The target is holo-[acyl-carrier-protein] synthase from an unclassified Hydrogenobaculum.

Target sequence: MLGIDIIKNIRIAKALERFGYHFLNRVYTEYEINLCKMNVECLSGRFAAKEASIKAFSFLSIRRFSFRDFEVVKSKNGIPELRIKDAYINDFLKAQKLKPFISISHEKEFSVAVCYITKEERIC

Starting minibinder sequence: HRTPAERARAAYFRVSNEDILFSLMERAEDAEAFDRVMDVKRSTPEDELLAGFERFVEENGDLLDVDEDDEEELVEAFGAAMFGFLQELARQQ

Here is the predicted structure of the unmutated complex.
Amino acid sequence: MLGIDIIKNIRIAKALERFGYHFLNRVYTEYEINLCKMNVECLSGRFAAKEASIKAFSFLSIRRFSFRDFEVVKSKNGIPELRIKDAYINDFLKAQKLKPFISISHEKEFSVAVCYITKEERIC
Amino acid sequence: HRTPAERARAAYFRVSNEDILFSLMERAEDAEAFDRVMDVKRSTPEDELLAGFERFVEENGDLLDVDEDDEEELVEAFGAAMFGFLQELARQQ
Repeated sequence: MLGIDIIKNIRIAKALERFGYHFLNRVYTEYEINLCKMNVECLSGRFAAKEASIKAFSFLSIRRFSFRDFEVVKSKNGIPELRIKDAYINDFLKAQKLKPFISISHEKEFSVAVCYITKEERIC
Repeated sequence: HRTPAERARAAYFRVSNEDILFSLMERAEDAEAFDRVMDVKRSTPEDELLAGFERFVEENGDLLDVDEDDEEELVEAFGAAMFGFLQELARQQ
């Protein structure tokens, strides 16, 4: 199950300029806001990752997901990782032995992200 | 030949959360208008939201009679229709 998203960093910059925390609170968790502050590249990458995750998770046919259903955290190694705080969704993933992965990349004025959901035992 | 309600339903599931969000931000006069439409969208059960949107599209002259293969045209028409619907829905509260 795969989702991808690309966004121009300027779209995020304009949303911040016009709506500030009204925009941030609709899309990002408190953790993400504290991590990124007003850094446009940080916010854009996470926006793309959350949209990619919405697209990937839509294949599970559980419910419609929103930006705040997903949280992009920083691992011990500084690598972005996807966190889902909904207990039912986490229990579903565990029962199905599914694990989501994300990756984020930046190039000039764009941020791109993918979300890939796979079975743990099938990777090998 | 799709009906207006069928076009509304198809567009509702096809247009991304990203495109919906930016369409609503572009149309909102200010942060309060943006919050009003986002709040009513969040607080309305999806089945009620979809049914209301289908009716709104039907009642307002088939707002989604556009080339669905032209994604930019579809997103523009959907955004205008969804914003109008959400404003009407918010006004009822």

All structures here are computed, and each effect on binding is judged from the modelled complex and its interface rather than measured.

## Variant 1: Ser23 and Ala51

Mutating the binder's Ser23 to Lys and Ala51 to Asp is predicted to be neutral. Neither position, in helices 2 and 4 respectively, keeps steady contact with the target before or after, so the new charges probably have little to act on. The starting design remains the baseline, the design against which each variant is compared.

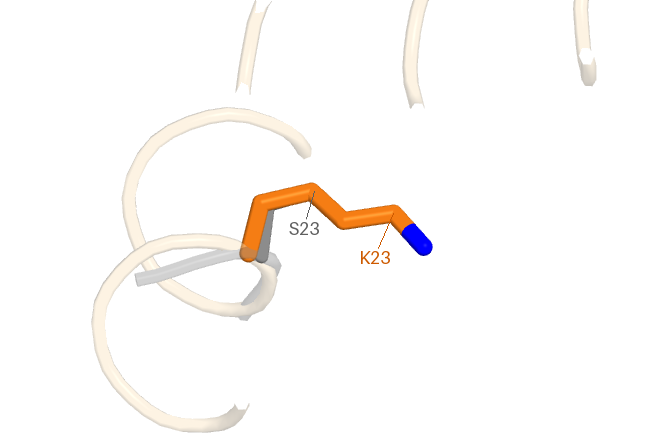
Ser23 to Lys, with the old side chain gray and the new one orange; target residues, blue in these close-ups, are too distant to appear here. Dashes in these pictures mark polar contacts in a single prediction; the text goes by what most predictions agree on, which may be fewer bonds.

## Variant 2: Glu29, Phe34 and Met38

Glu29 to Met, Phe34 to Trp and Met38 to Ser are together predicted to be strongly deleterious. Binder loop residue 29 loses a marginal contact with target Arg18. In helix 3, Trp34 keeps the contacts with target Phe19 and Arg26 and adds His22, while Ser38 still meets Arg26. Serine offers less nonpolar surface than methionine, but the contacts do not explain so large a setback. The baseline stays.

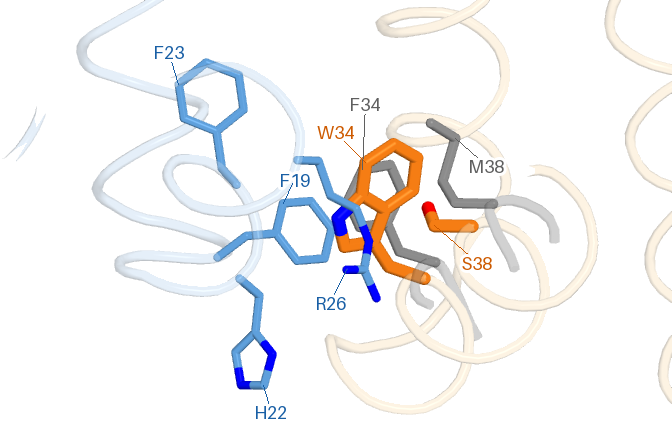
Phe34 to Trp and Met38 to Ser, beside target Phe19, His22, Phe23 and Arg26.

## Variant 3: Glu18 and Met25

A strongly deleterious effect is predicted for Glu18 to Ser with Met25 to Phe, both in binder helix 2. Glu18 forms a salt bridge with target Arg11 and rests against Phe47 and Glu51; of these, the short serine keeps only Phe47. Phe25 retains target Ala15 and Phe19 but exchanges Phe23 for Lys14 and Arg18. Although binder Asp19 picks up a bridge to Arg11, Asn17 loses some of its contacts, suggesting that the helix sits differently. Neither mutation is kept.

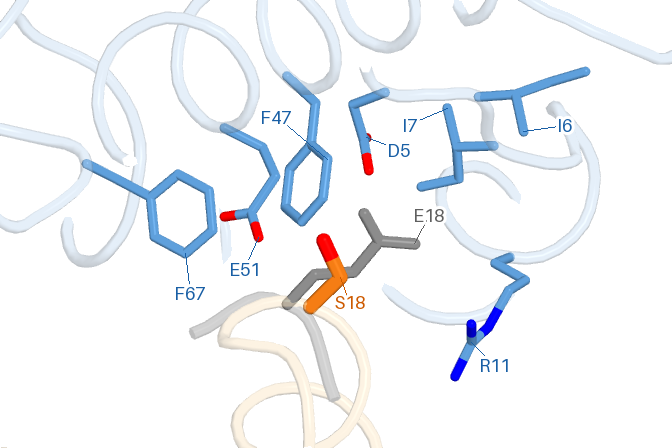
Glu18 to Ser, among target residues including Asp5, Arg11, Phe47 and Glu51.

## Variant 4: Ala28 and Arg42

Changing Ala28 to Pro and Arg42 to Val is predicted to be deleterious. In the binder's loop, Pro28 preserves the backbone hydrogen bond to target Arg18. In helix 3, Val42 removes a positive charge from beside target Arg26, which should help, so the contacts leave the outcome unexplained. Proline may constrain the loop, or valine may suit the helix poorly. The baseline is unchanged.

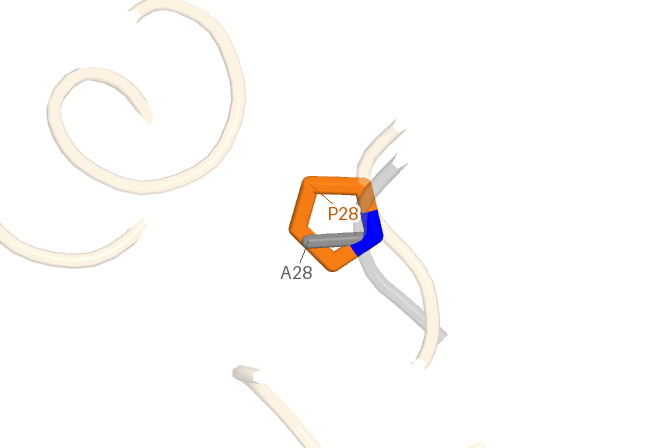
Ala28 to Pro, with no target residue near enough to be drawn.

## Variant 5: Glu18, Phe22 and Glu26

The combination of Glu18 to Lys, Phe22 to Tyr and Glu26 to Lys in binder helix 2 is predicted to be deleterious. Lys18 forms a salt bridge with target Asp5 but gives up the one with Arg11. Phe22 lies against target Ile7, Arg11 and Phe47, whereas Tyr22 loses Ile7, perhaps because its hydroxyl fits this largely nonpolar spot poorly. Binder position 26 stays peripheral. Gaining a new charge pair is not enough here, and the variant is dropped.

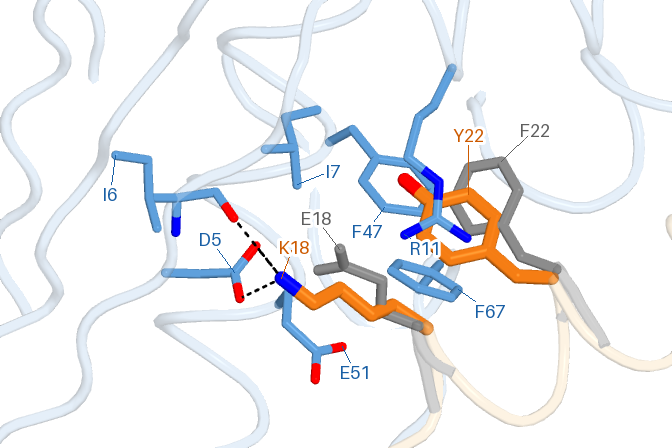
Glu18 to Lys and Phe22 to Tyr, near target Asp5, Ile7, Arg11, Phe47 and Glu51.

## Variant 6: Phe22, Glu29 and Asp39

With Phe22 to Glu, Glu29 to Leu and Asp39 to Trp, the prediction is strongly deleterious. The model cannot place this binder reliably, so only the old contacts offer clues. A charge replaces the ring that met target Ile7 and Phe47, and helix 3 loses the acid at position 39 that paired with target Arg26. Either could be costly, and the baseline stands.

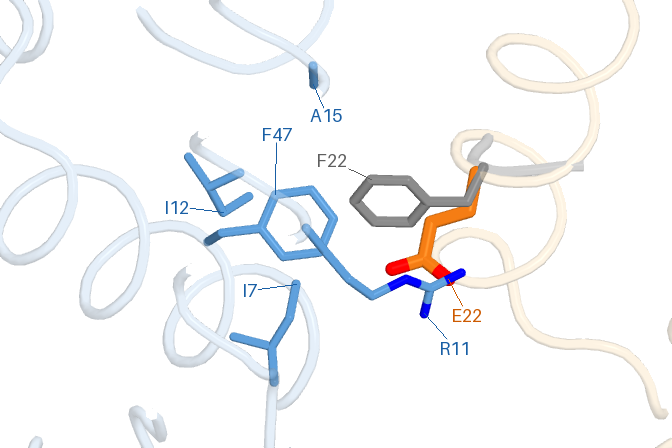
Phe22 to Glu, laid onto the baseline's pose beside target Ile7, Arg11, Ile12, Ala15 and Phe47.

## Variant 7: Phe22, Ala28 and Asp30

Phe22 to Ser, Ala28 to Phe and Asp30 to Asn are jointly predicted to be strongly deleterious. No dependable arrangement of the complex emerges. Serine would leave much of the space beside target Ile7 and Phe47 empty, though the two binder loop mutations, near target Arg18 and Phe19, may also contribute. None is carried forward.

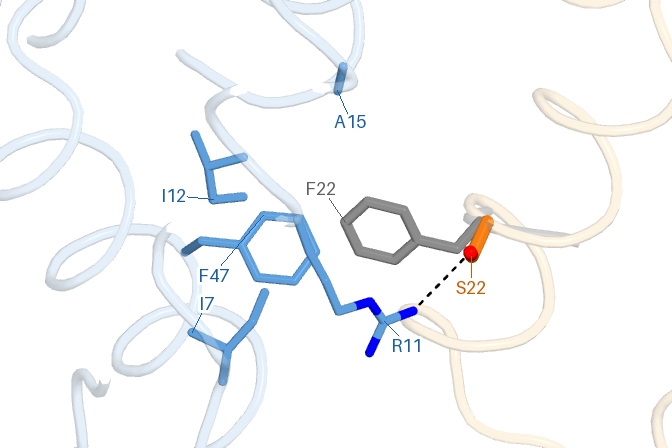
Phe22 to Ser, with target Ile7, Arg11, Ile12, Ala15 and Phe47.

## Variant 8: Asn17, Phe22 and Asp39

Introducing Asn17 to Trp, Phe22 to Trp and Asp39 to Gln is predicted to be strongly deleterious. The binder's position is again uncertain. In the baseline, Asn17 of helix 2 lies against target Ile54 and Phe67 and hydrogen-bonds to Arg64 and the Phe65 backbone. Two tryptophans may overcrowd this face of the helix, while neutral Gln39 cannot form a salt bridge with target Arg26. The baseline holds.

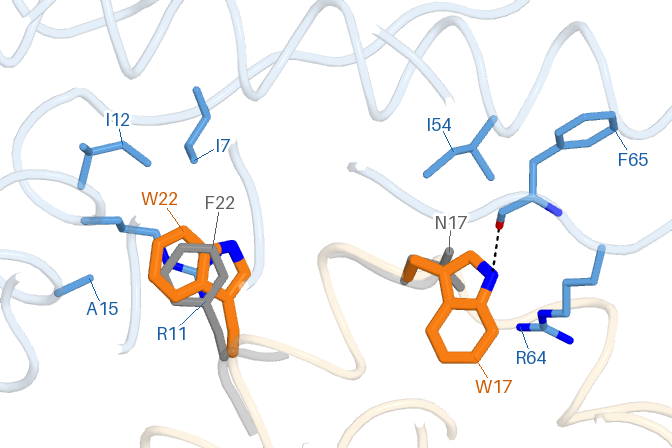
Phe22 to Trp and Asn17 to Trp, with target residues including Ile7, Arg11, Ile54, Arg64 and Phe65.

## Variant 9: Glu18, Glu26 and Glu46

A deleterious result is predicted for Glu18 to Asp, Glu26 to Gln and Glu46 to Gln. One carbon shorter than glutamate, binder Asp18 loses the bridge to target Arg11 yet remains close to the like charges of Asp5 and Glu51, which is plausibly a poor trade. Binder Leu21 also loses target Phe67. Gln26 stays marginal, and Gln46 in helix 4 adds a hydrogen bond to the target's Arg64 backbone. The variant is set aside.

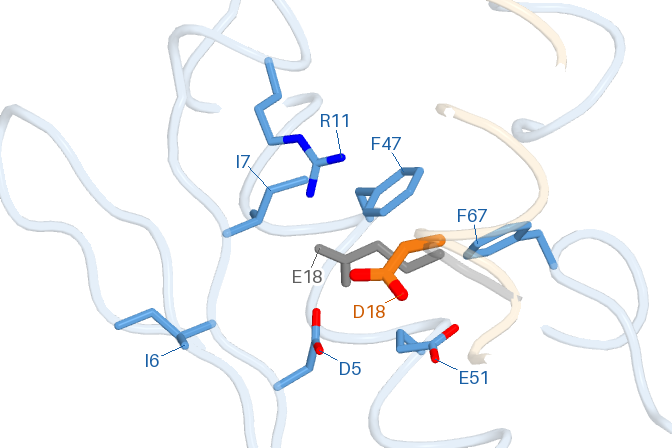
Glu18 to Asp, near target Asp5, Arg11, Phe47, Glu51 and Phe67.

## Variant 10: Glu18, Phe22 and Met25

Mutating Glu18 to His, Phe22 to Gln and Met25 to Tyr is predicted to be strongly deleterious. The modelled complex is too uncertain for new contacts to be read. These successive turns of binder helix 2 supplied a salt bridge to target Arg11 and nonpolar contacts with Ile7, Phe47, Phe19 and Phe23. Altering all three probably undermines the center of the interface, so the baseline stays.

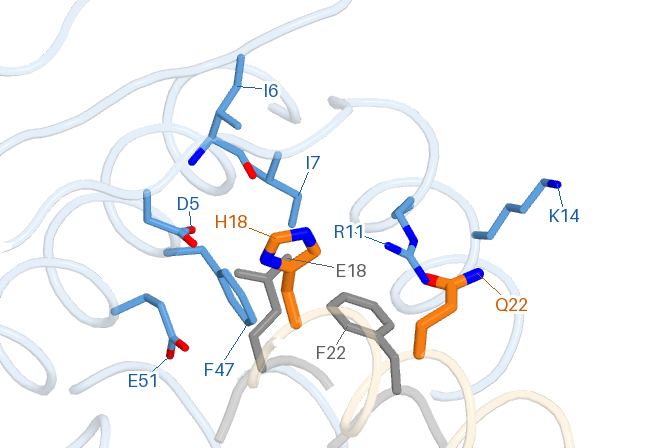
Glu18 to His and Phe22 to Gln, among target residues including Asp5, Ile7, Arg11, Phe47 and Glu51.

## Variant 11: Asn17, Glu29 and Glu46

Asn17 to Ser, Glu29 to Pro and Glu46 to Asp are together predicted to be beneficial. Binder Ser17 keeps target Phe67 but gives up Ile54 and the hydrogen bonds to Arg64 and Phe65. Pro29 only grazes target Arg18, and Asp46 still rests against Arg64. Binder Phe34 gains target His22, but it also does so in variants that bring no improvement. The contacts thus offer no clear explanation; proline might steady the loop, but no mutation is tested alone. All three enter the new baseline.

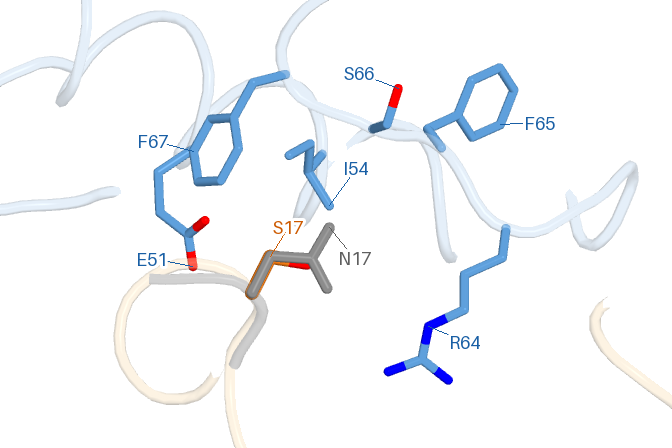
Asn17 to Ser, beside target Ile54, Arg64, Phe65 and Phe67.

## Variant 12: Glu18 and Asp39

For Glu18 to Asp with Asp39 to Asn, the predicted effect is strongly deleterious. As in variant 9, binder Asp18 loses the bridge to target Arg11 while staying near Asp5 and Glu51. Asn39 keeps a hydrogen bond to target Arg26 but lacks the charge for a salt bridge. Both mutations look conservative, yet each removes a charge pair, which probably accounts for the loss. The baseline remains variant 11.

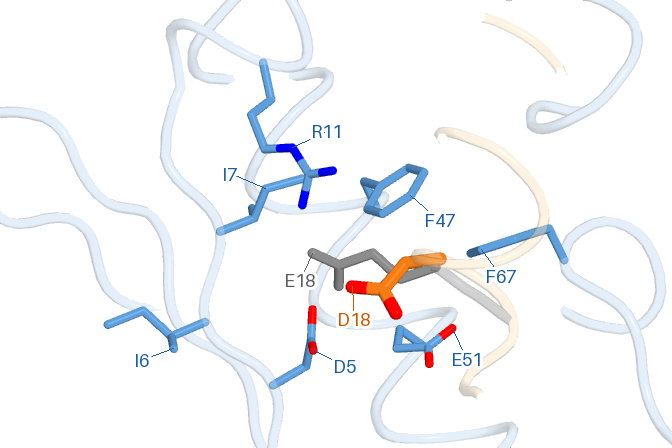
Glu18 to Asp, shown with target Asp5, Arg11, Phe47 and Glu51.

## Variant 13: Phe22, Ala28 and Asp39

The set of Phe22 to Ile, Ala28 to Trp and Asp39 to Gln is predicted to be strongly deleterious. The model finds no trustworthy placement. Isoleucine is nonpolar, but its branched shape may not replace a flat ring against target Ile7 and Phe47. The bulkier binder loop and the missing acid opposite target Arg26 are equally possible causes. The variant is discarded.

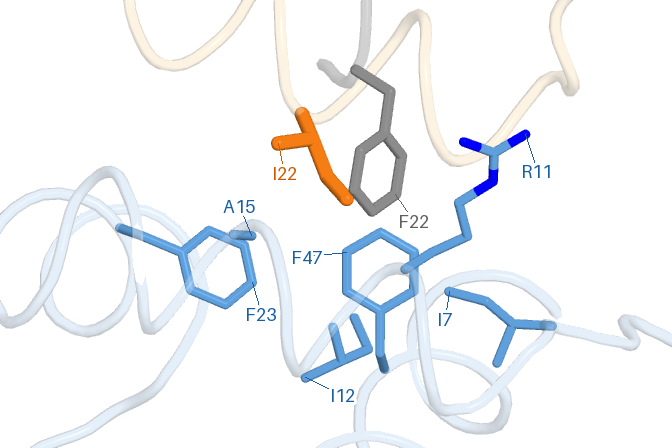
Phe22 to Ile, surrounded by target Ile7, Arg11, Ile12, Ala15, Phe23 and Phe47.

## Variant 14: Ser16, Phe22 and Asp46

Changing Ser16 to Ala, Phe22 to Trp and Asp46 to Gly is predicted to be deleterious. Binder loop residue 16 remains at the margin. Trp22 keeps the old contacts and adds target Ile12 and Phe23, so the site can hold a larger ring. However, binder Glu18 loses its bridge to target Arg11, possibly because of that ring, and Gly46 no longer holds contact with target Arg64. These losses may outweigh the extra packing, and the baseline is retained.

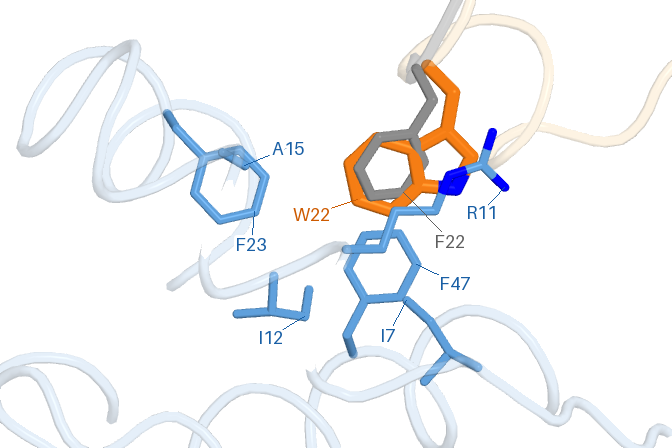
Phe22 to Trp, beside target Ile7, Arg11, Ile12, Ala15, Phe23 and Phe47.

## Variant 15: Tyr12 and Asp35

A deleterious effect is predicted when Tyr12 to Trp accompanies Asp35 to Gln. In binder helix 1, Trp12 keeps a backbone hydrogen bond to target Arg64 but no longer lies against it. In helix 3, Gln35 still hydrogen-bonds to target His22 but loses its packing there and the salt bridge to Arg26. Hydrogen bonds alone seem insufficient to replace these interactions. Neither mutation is adopted.

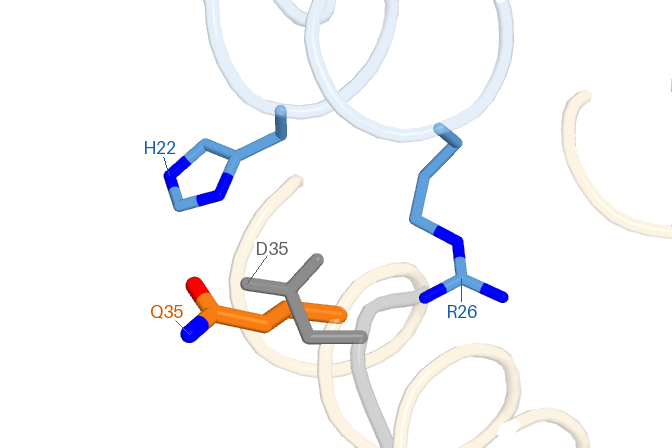
Asp35 to Gln, facing target His22 and Arg26.

## Variant 16: Ala31 and Met38

Ala31 to His and Met38 to Tyr, both in binder helix 3, are predicted to be neutral as a pair. His31 keeps target Phe19 and His22 and adds a hydrogen bond to the latter, while binder Phe34 loses its contact with that histidine. Tyr38 rests against target Arg26 as methionine did. Both positions appear to have room for larger side chains, but the baseline does not change.

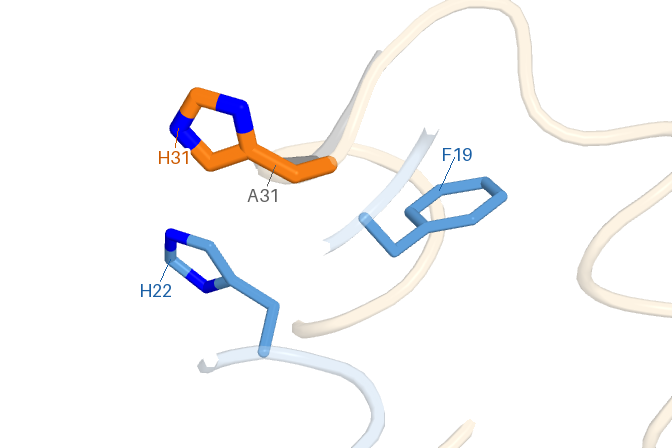
Ala31 to His, next to target Phe19 and His22.

## Variant 17: Ser23 and Arg42

Mutating Ser23 to Gly and Arg42 to Glu is predicted to be beneficial. Binder position 23 still has no lasting target contact. At position 42, a like charge beside target Arg26 becomes a salt bridge, joining those from binder Asp35 and Asp39. This reversal is the likelier source of the gain, although it is not tested alone. The variant with Val42 removed the repulsion without adding an attraction, and it did not improve. Both mutations join the baseline.

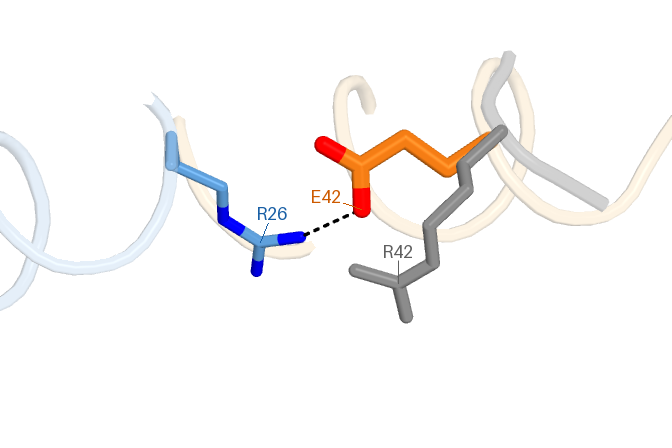
Arg42 to Glu, opposite target Arg26.

## Variant 18: Phe13, Asp19 and Gln87

With Phe13 to Tyr, Asp19 to Asn and Gln87 to Glu, the prediction is neutral. Binder position 13 only brushes target Arg64 with either ring, and position 87 in helix 5 makes no steady contact. Asn19 gives up a salt bridge to target Arg11 at no apparent net cost, perhaps because binder Glu18 also pairs with that arginine. Variant 17 stays the baseline.

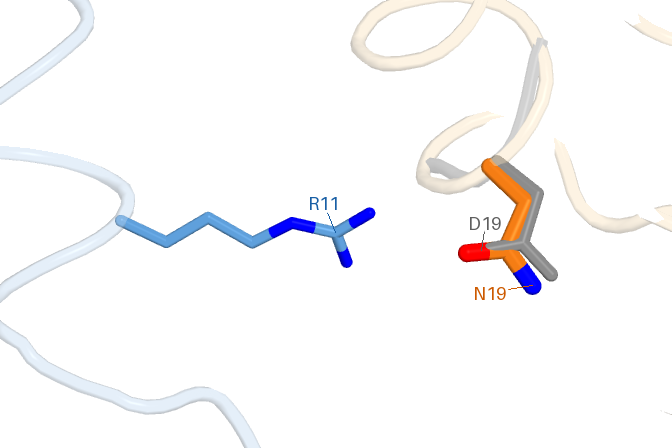
Asp19 to Asn, near target Arg11.

## Variant 19: Ser16, Ala31 and Phe34

A neutral outcome is predicted for Ser16 to Thr, Ala31 to Thr and Phe34 to Tyr. Binder Thr16 makes firmer contact with target Lys55, while Thr31 keeps target His22 but loses Phe19. Tyr34 preserves the ring's contacts with target Phe19, His22 and Arg26. The small gains and losses may cancel, and the baseline is kept.

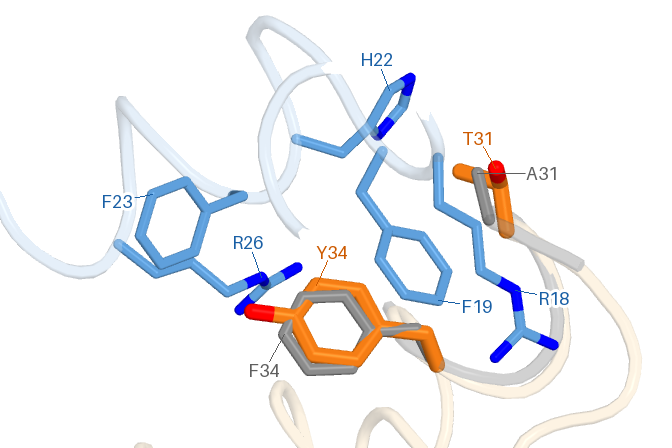
Phe34 to Tyr and Ala31 to Thr, beside target Arg18, Phe19, His22, Phe23 and Arg26.

## What the target asks of a binder

The best design overall is variant 17, which carries Asn17 to Ser, Ser23 to Gly, Glu29 to Pro, Arg42 to Glu and Glu46 to Asp. Its interface is modelled with confidence and is predicted to improve on the starting one.

Final sequence: HRTPAERARAAYFRVSSEDILFGLMERAPDAEAFDRVMDVKESTPDDELLAGFERFVEENGDLLDVDEDDEEELVEAFGAAMFGFLQELARQQ

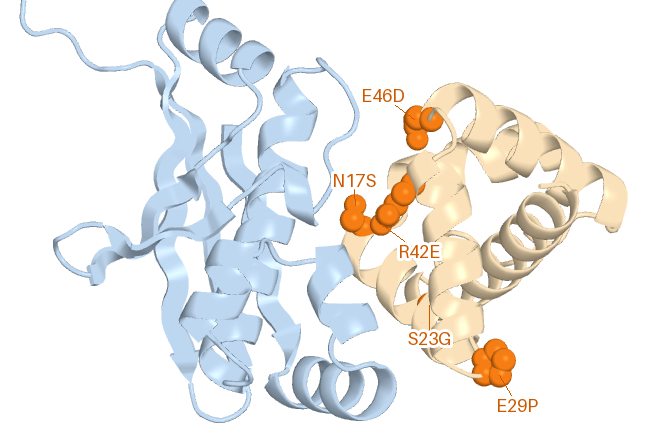
The final complex, with the target pale blue, the binder pale orange and the side chains that differ from the start as orange spheres.

Because mutations always come in groups, the preferences at single positions are inferences. In binder helix 2, the predictions favor nonpolar Leu21, Phe22 and Met25 against the patch formed by target Ile7, Ala15, Phe19, Phe23, Phe47 and Phe67. Every variant that replaces Phe22 or Met25 fares worse. They also favor glutamate at binder position 18, long and acidic enough to pair with target Arg11, whereas the charge of Asp19 appears dispensable.

In binder helix 3, the predictions favor acids at positions 35, 39 and 42 around target Arg26. Phenylalanine or tyrosine suits position 34, methionine or tyrosine suits 38, and position 31 accepts alanine, histidine or threonine. At the edges, they support keeping binder Tyr12 and Asp46 against target Arg64, along with Ser17 and Pro29.

The changes predicted to be worth avoiding are shortening binder Glu18, neutralizing Asp35 or Asp39, reshaping the side chains at 22 and 25, and replacing Ala28 with proline or a large ring. Additional contacts are a poor guide when they come at the expense of this nonpolar patch or the main charge pairs with target Arg11 and Arg26.